The target is the SMC-Scp complex subunit ScpB from an unclassified Mycobacterium.

Target sequence: MTEDLPEELPEIDLGIEIAEAAPMDADELGSVLEALLLVVDTPVTVEALGAATGQPVYRIAAKLQQMAEELAERDSGIDLRQNSEGWRMYTRARYAPYVEKLLLDGARSKLTRAALET

Starting minibinder sequence: SREEMRRLVREGRRILAELFDIARRYKERGIEESIPLTSLLKAFREAIEKAVRNRDLAELREIIAVLKASAARIRRRARKLLSQ

The two are predicted to dock like this:
């Protein structure tokens, strides 16, 4: 195991606890993240999502992973993924033939990047 | 308290070590993930380190609670994927 948490985490007593913003309800956070992911057309970082929601990076990352797992478990047409540039919703590869047929049937001008405006 | 903070850090380290081992096993078996497990685990590690630096016990409790919930999901998925 090459990425273990170091044993040398500091035990520093600053005498001050710096409060983060109160935790957002977990279901509400999920709904907010869905809305934000719907409107982006490029991958978005957990840092950007944290800034938009007032929530810490670890809560954002954990919730997005949970959401992605749940979508995969129910075979959703939405595939929530993380790459080196961040998080984005994609169509699930299994359903690509349907998506391609829709785009081929002459909807290409209406299904460009502008078709994602909401 | 300092004692509670030490206990939480020890627990977080133990959980993260277990989950990093799962990530290693995925790599050894060529299991592809749409979401790299290591990126999530590094986010937790950084959060724990920050909470300790800031002496923020309330935040550390929250981090460990979320980590425990995430670990439960990851273990269930790992059992399925590693037993195939």
């Amino acid at each position: 195991m090459t990425e273990d948490l170091p044993e040398e985490l500091p035990e520093i007593d600053l005498g001050i606890e710096i409060a983060e913003a109160a935790p957002m309800d977990a279901d509400e956070l999920g709904s907010v993240l869905e809305a934000l992911l719907l409107v982006v057309d490029t991958p978005v970082t957990v840092e950007a999502l944290g800034a938009a929601t007032g929530q810490p990076v670890y809560r954002i990352a954990a919730k997005l992973q949970q959401m992605a797992e749940e979508l995969a478990e129910r075979d959703s047409g939405i595939d929530l993924r993380q790459n080196s540039e961040g998080w984005r919703m994609y169509t699930r590869a299994r359903y690509a033939p349907y998506v391609e047929k829709l785009l081929l049937d002459g909807a290409r001008s209406k299904l460009t990047r502008a078709a994602l405006e909401t | 308290s300092r004692e509670e903070m030490r206990r939480l850090v020890r627990e977080g380290r133990r959980i993260l070590a277990e989950l990093f081992d799962i990530a290693r096993r995925y790599k050894e078996r060529g299991i592809e993930e749409s979401i790299p497990l290591t990126s999530l685990l590094k986010a937790f590690r950084e959060a724990i380190e920050k909470a300790v630096r800031n002496r923020d016990l309330a935040e550390l409790r929250e981090i460990i609670a979320v980590l425990k919930a995430s670990a439960a999901r990851i273990r269930r998925r790992a059992r399925k994927l590693l037993s195939q």

All structures and binding effects described here are computed predictions, not measurements.

## Design 1: L19Y, R73K

The complex between the target and the L19Y/R73K variant is predicted to be far weaker than that of the starting binder, the initial template. In the template, R73 on helix 3 forms a salt bridge with target E69, rests against Q66 and hydrogen-bonds to the A62 backbone, whereas binder L19 makes no lasting contact. The variant cannot be placed reliably. Lysine keeps the charge but may lack arginine's reach, although either edit could be responsible.

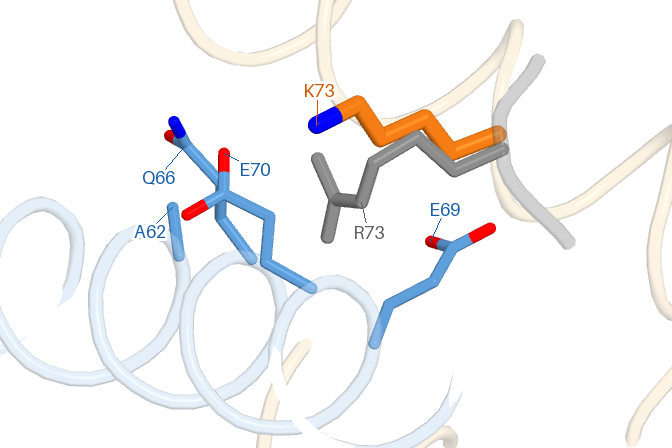
Binder edit R73K, with the old side chain in gray, the new one in orange, and target A62, Q66, E69 and E70 in blue. In every panel, a dashed line is a polar contact in that particular model; only those that persist from model to model count as bonds in the text.

## Design 2: F20K, V66F, R73Y

Checked computationally, F20K with V66F and R73Y looks like a major downgrade. Binder Y73 only grazes target E69, giving up the arginine's polar contacts. F66 spreads from target Y58 onto R59 and A62, while position 20 stays out of the interface. The binder shifts, and its S34 loses a backbone hydrogen bond with target Q82. The added packing apparently does not offset these losses.

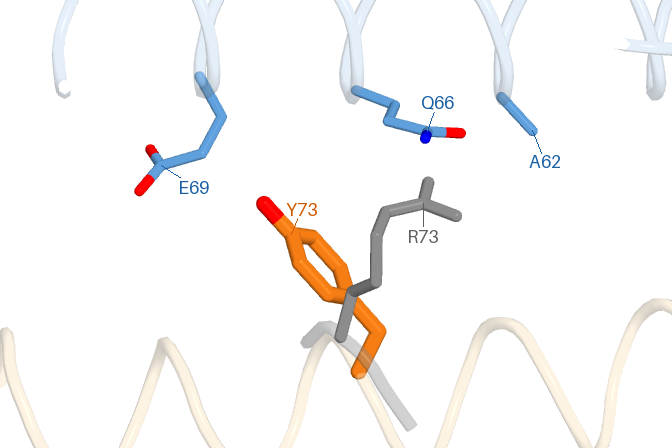
R73Y beside target A62, Q66 and E69.

## Design 3: R53D, E59P, R73Y

For R53D, E59P and R73Y, predicted affinity is greatly diminished versus the template. No dependable pose emerges. Besides replacing R73 again, the design removes the hydrogen bond from binder E59 to target Y58 and puts a potentially distorting proline in helix 3. Binder R53 has no persistent contact to lose.

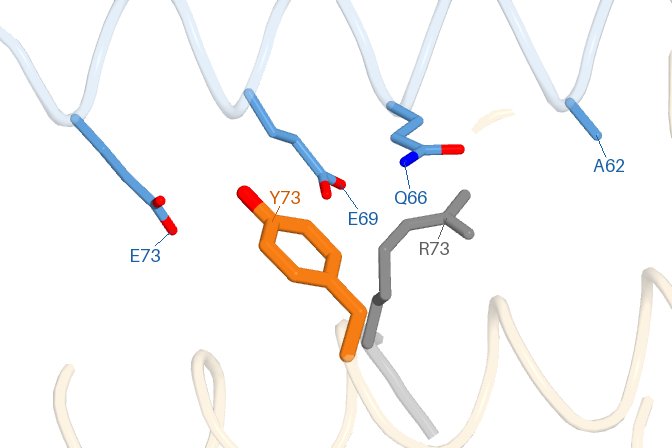
R73Y overlaid on the template's pose, with target A62, Q66, E69 and E73.

## Design 4: V9F, F44W, D56W

Given V9F, F44W and D56W, modelled binding drops sharply. In the template, F44 on helix 2 lies against target Y58 and A62, while binder V9 and D56 only skim the target's N-terminal region. Tryptophan may be too large for the F44 site, but the variant's placement is too uncertain to confirm this.

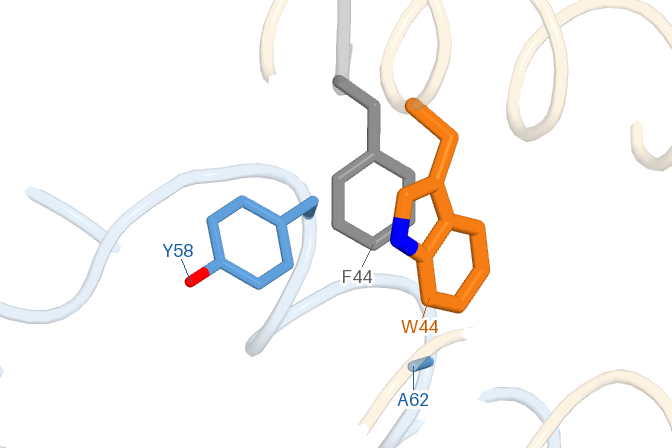
F44W beside target Y58 and A62.

## Design 5: E59I, I63M, V66F

With E59I, I63M and V66F, the binder is predicted to grip the target far worse. All three original residues line one face of helix 3 and contact target Y58. The variant finds no clear binding mode, possibly because it removes a hydrogen bond and reshapes the packing around this ring at once.

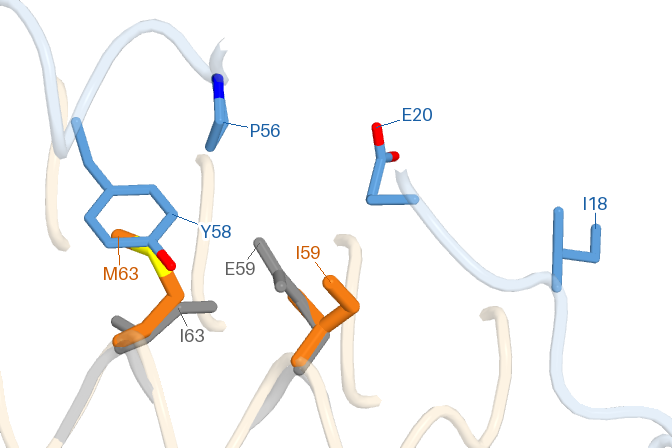
E59I and I63M overlaid on the template's pose, with target I18, E20, P56 and Y58.

## Design 6: R45W, S70V, R73K

The R45W/S70V/R73K variant is computed to bind much less tightly than the template and has no reliable pose. Binder R45 and S70 originally make only marginal contacts, the former with target E3 and L5 and the latter with A62. R73K is again a plausible cause, but it is not tested alone.

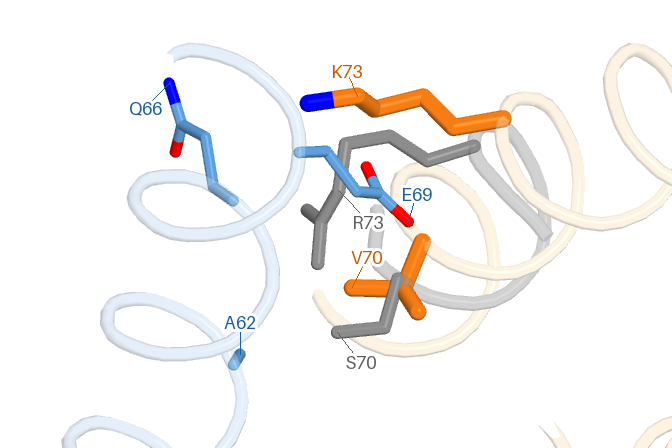
R73K and S70V beside target A62, Q66 and E69.

## Design 7: E18I, A47P, R53L

In the prediction, E18I with A47P and R53L looks like a downgrade. Binder P47 keeps alanine's contact with target Y58, L53 brushes target I12, and position 18 remains unengaged. Binder I74 gains target Q65, but S34, F44 and E59 lose their packing against target R81, A62 and Y58, respectively. Proline may disturb helix 2 enough to loosen these contacts.

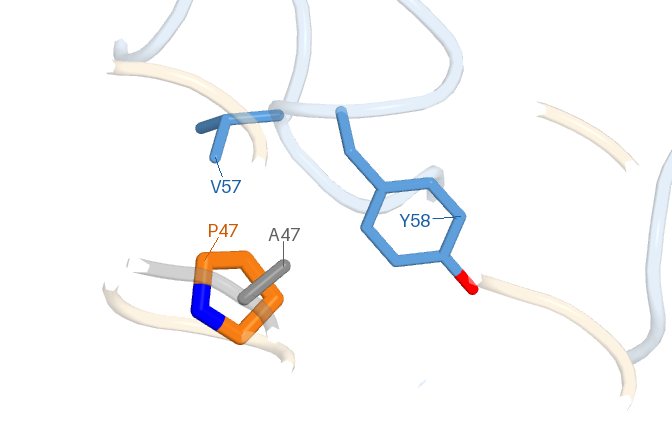
A47P with target V57 and Y58, the template overlaid on the new pose.

## Design 8: S34Y, I63V, V66E

For S34Y, I63V and V66E, predicted affinity is improved, and this design becomes the template. Binder V63 and E66 both stay against target Y58, whereas Y34 gives up serine's contacts with target R81 and Q82. The binder repositions: I35 leaves target Q65, A68 and W87, while binder P36, A43 and R73 gain packing against W87, Y58 and E69, respectively. The new seating may explain the gain, but no single edit can be credited.

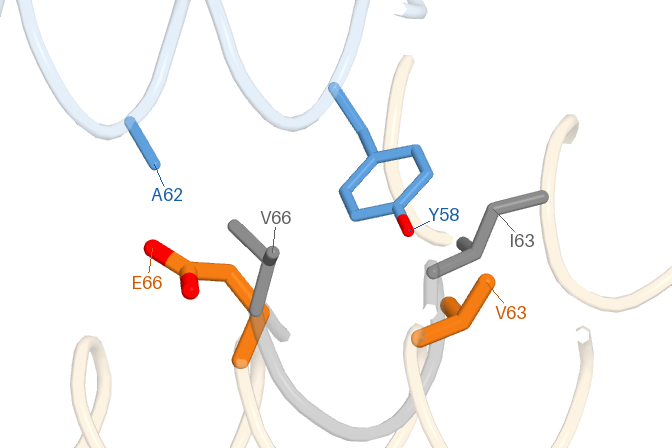
V66E and I63V beside target Y58 and A62.

## Design 9: V63L

Given V63L, predicted binding drops relative to the new template. Leucine still meets target Y58, but the pose moves. Binder E62 trades its salt bridge with target R59 for contact with P23, and binder R77 loses its packing against target E69. A compact, beta-branched residue at position 63 may seat helix 3 better.

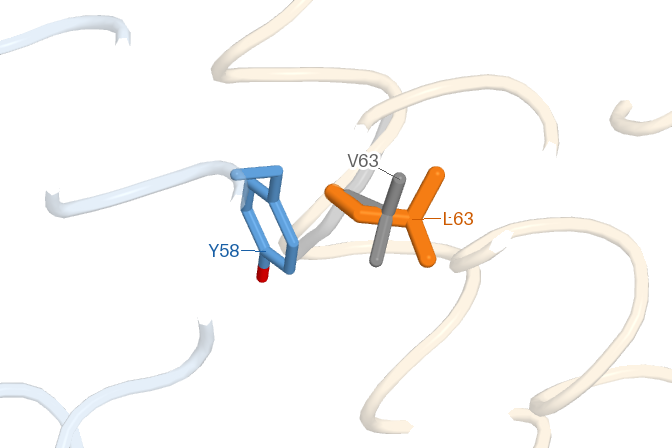
V63L with target Y58, the template overlaid on the new pose.

## Design 10: L40I, A43G, E62D

With L40I, A43G and E62D, the binder is expected to grip far worse, and its position becomes uncertain. In the template, L40 covers target A61 and A62, A43 meets Y58, and E62 pairs with R59. Glycine removes a contacting methyl group and aspartate shortens the acid's reach, so several losses may combine.

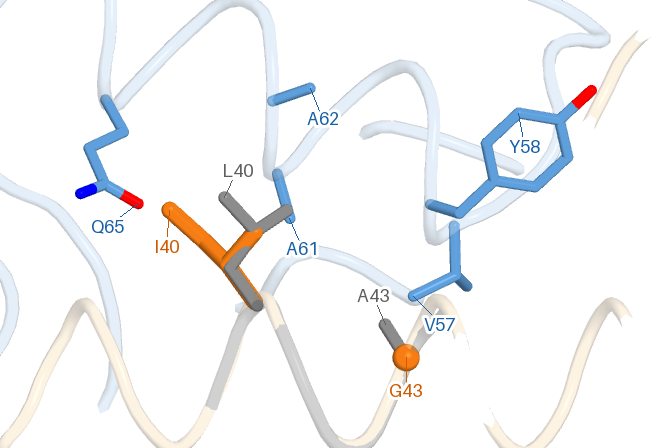
L40I and A43G overlaid on the template's pose, with target V57, Y58, A61, A62 and Q65.

## Design 11: L37I, E66H, K80Q

The complex with the L37I/E66H/K80Q variant is predicted to be much weaker than the template's, with no well-defined arrangement. Glutamine cannot keep the salt bridge from binder K80 to target E73, and histidine replaces the acid lying against target Y58. Binder L37 originally only grazes target Q65. The lost charges are plausible causes, though neither is isolated.

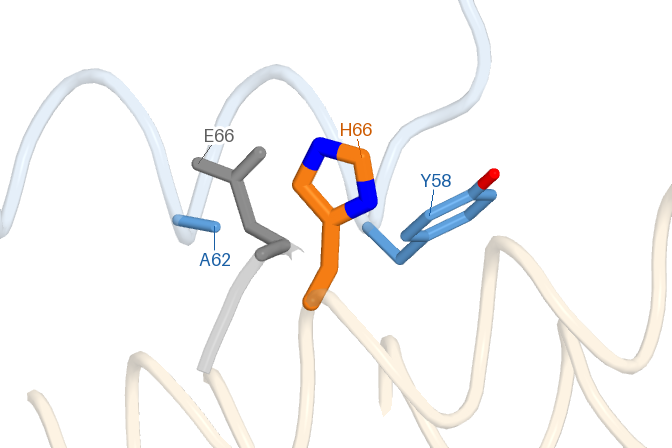
E66H beside target Y58 and A62.

## Design 12: E66Y, R73Y

Checked computationally, E66Y with R73Y looks like a severe downgrade. Aromatic rings replace both the glutamate against target Y58 and the arginine paired with target E69, and no trustworthy pose results. As in designs 2, 5 and 11, a ring at binder position 66 accompanies a large loss, each time alongside other edits.

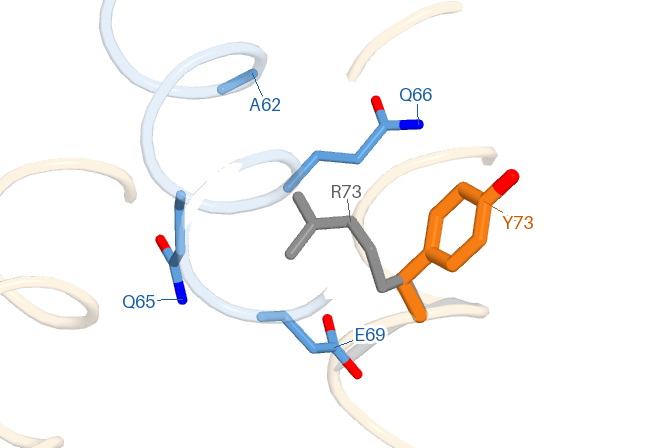
R73Y overlaid on the template's pose, with target A62, Q65, Q66 and E69.

## Design 13: R73Y

For R73Y alone, predicted affinity is greatly diminished. Tyrosine preserves the packing against target Q66 and E69 and hydrogen-bonds to E69, but the salt bridge disappears and the binder shifts. This edit is therefore sufficient for a large loss. Since the designs with lysine here also fare poorly, the site may need arginine's shape as well as its charge.

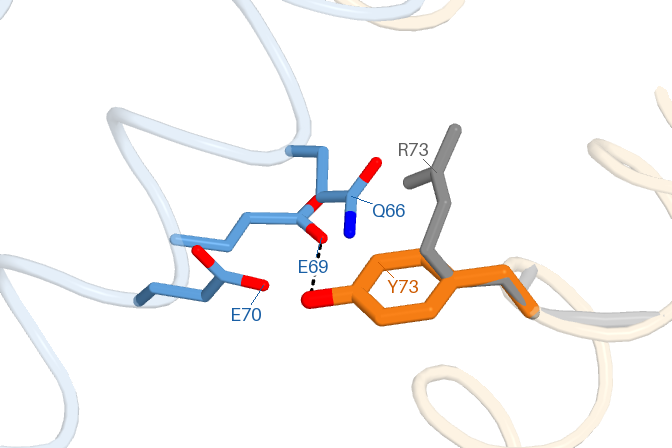
R73Y with target Q66, E69 and E70, the template overlaid on the new pose.

## Design 14: E59L, I74V

Given E59L and I74V, computed binding drops. Binder position 59 only skims target Y58 before and after, and shortening I74 removes a faint contact with target Q65. The pose changes, but these small contact differences do not explain the result.

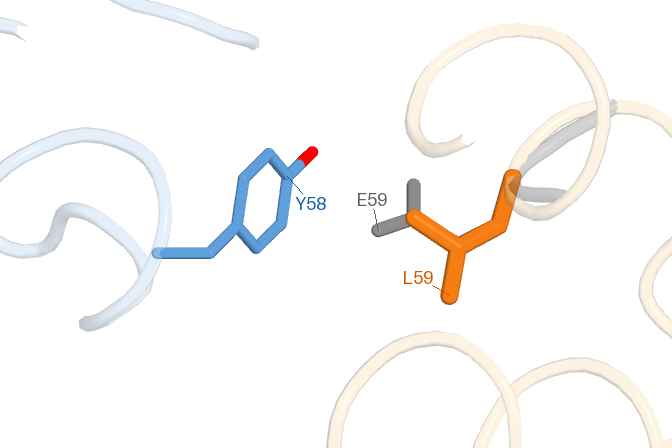
E59L with target Y58, the template overlaid on the new pose.

## Design 15: A43G, V63F

With A43G and V63F, the modelled grip is far worse. Both template residues contact target Y58, and the variant cannot be positioned with confidence. Glycine may weaken helix 2 and its packing, while phenylalanine may crowd a site where even leucine is unfavorable.

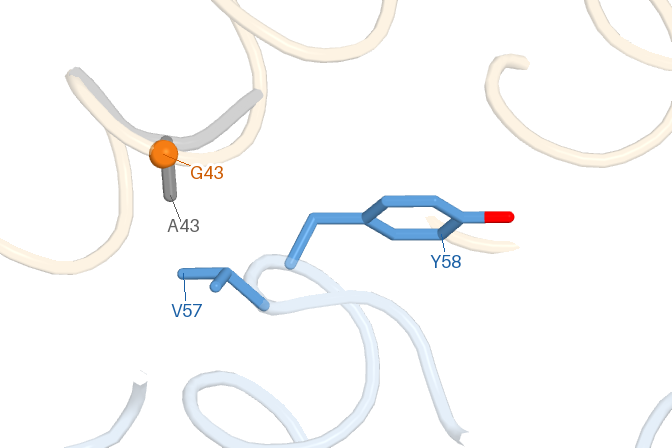
A43G overlaid on the template's pose, with target V57 and Y58.

## Design 16: L40S

The L40S variant is predicted to bind more tightly than the template and replaces it. Leucine contacts target A61 and A62, whereas serine contacts A61 and Q65. Target Q65 also gains packing from binder P36 and a hydrogen bond from binder R73, which loses its packing against E69 but keeps the salt bridge. The small polar side chain probably leaves room for Q65 to engage both helices.

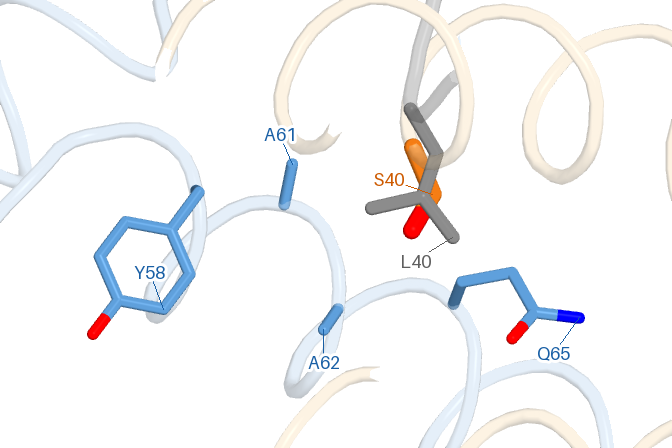
L40S beside target Y58, A61, A62 and Q65.

## Design 17: R2E, S70N

In the prediction, R2E with S70N looks like an upgrade, and both edits enter the template. Binder position 2 has no lasting target contact in either form, and N70, like serine, only brushes target A62. Binder S40 loses its contact with target A61. The contacts do not account for the gain.

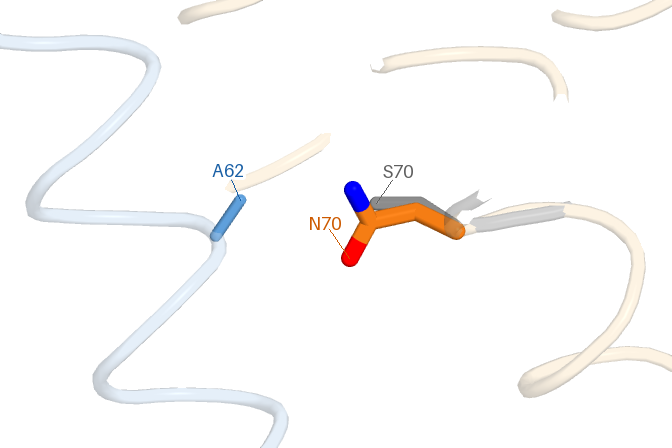
S70N with target A62, the previous template overlaid on the new pose.

## Design 18: A43M

For A43M, predicted affinity is diminished versus the template. Methionine keeps the contact with target Y58 and extends to V46 and V57, but binder P36, S40 and R73 all lose their interactions with target Q65. The longer side chain appears to gain local packing at the expense of that network.

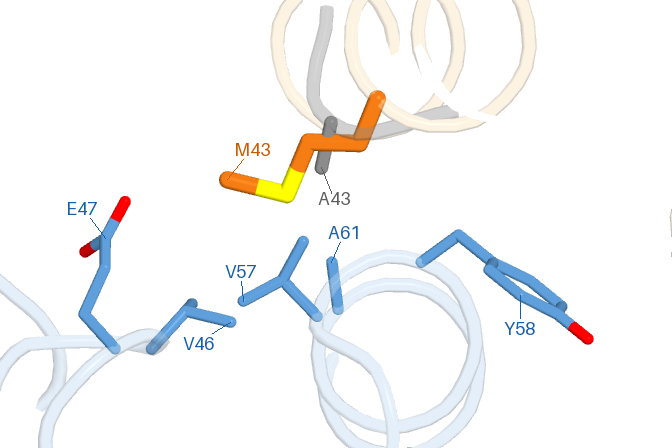
A43M beside target V46, E47, V57, Y58 and A61.

## Final design and target preferences

Design 17 is the best overall. It carries R2E, S34Y, L40S, I63V, V66E and S70N, has a confidently modelled interface, and is predicted to bind far better than the starting binder.

Final sequence: SEEEMRRLVREGRRILAELFDIARRYKERGIEEYIPLTSSLKAFREAIEKAVRNRDLAELREVIAELKANAARIRRRARKLLSQ

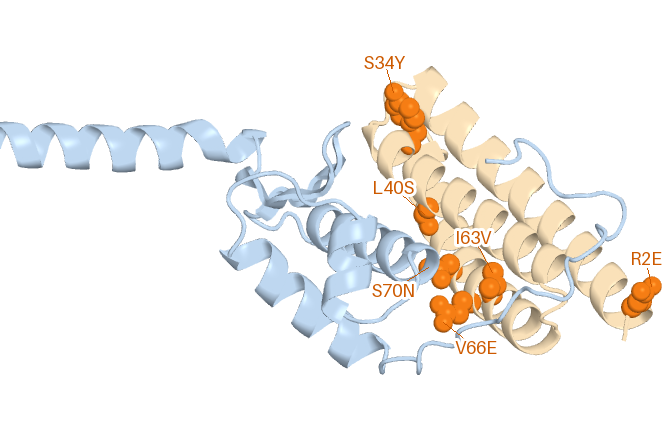
The final complex, with the target in pale blue, the binder in pale orange and side chains that differ from the start as orange spheres.

The predictions favor a binder whose helices 2 and 3 surround target Y58 with A43, F44, A47, V63 and E66. Fit appears to matter more than bulk here: alanine is preferred to methionine at position 43, and valine to leucine at 63. A small polar residue suits position 40, where serine joins binder P36 and R73 around target Q65. Binder P36 also rests on target W87, and S39 hydrogen-bonds to target Q82.

They also favor complementary charges along helix 3. Binder E62 and E66 pair with target R59, R73 with target E69, and R77 and K80 with target E73. Arginine at binder position 73 has the strongest support. Binder E33 remains near the like-charged target E69, a possible repulsion that is untested.

The clearest edits to avoid are R73Y, V63L and A43M, each of which lowers predicted binding alone. Prolines or glycine in the contacting helices, rings at positions 63 and 66, tryptophan at 44 and lysine at 73 also look unfavorable, although that evidence comes only from combined edits.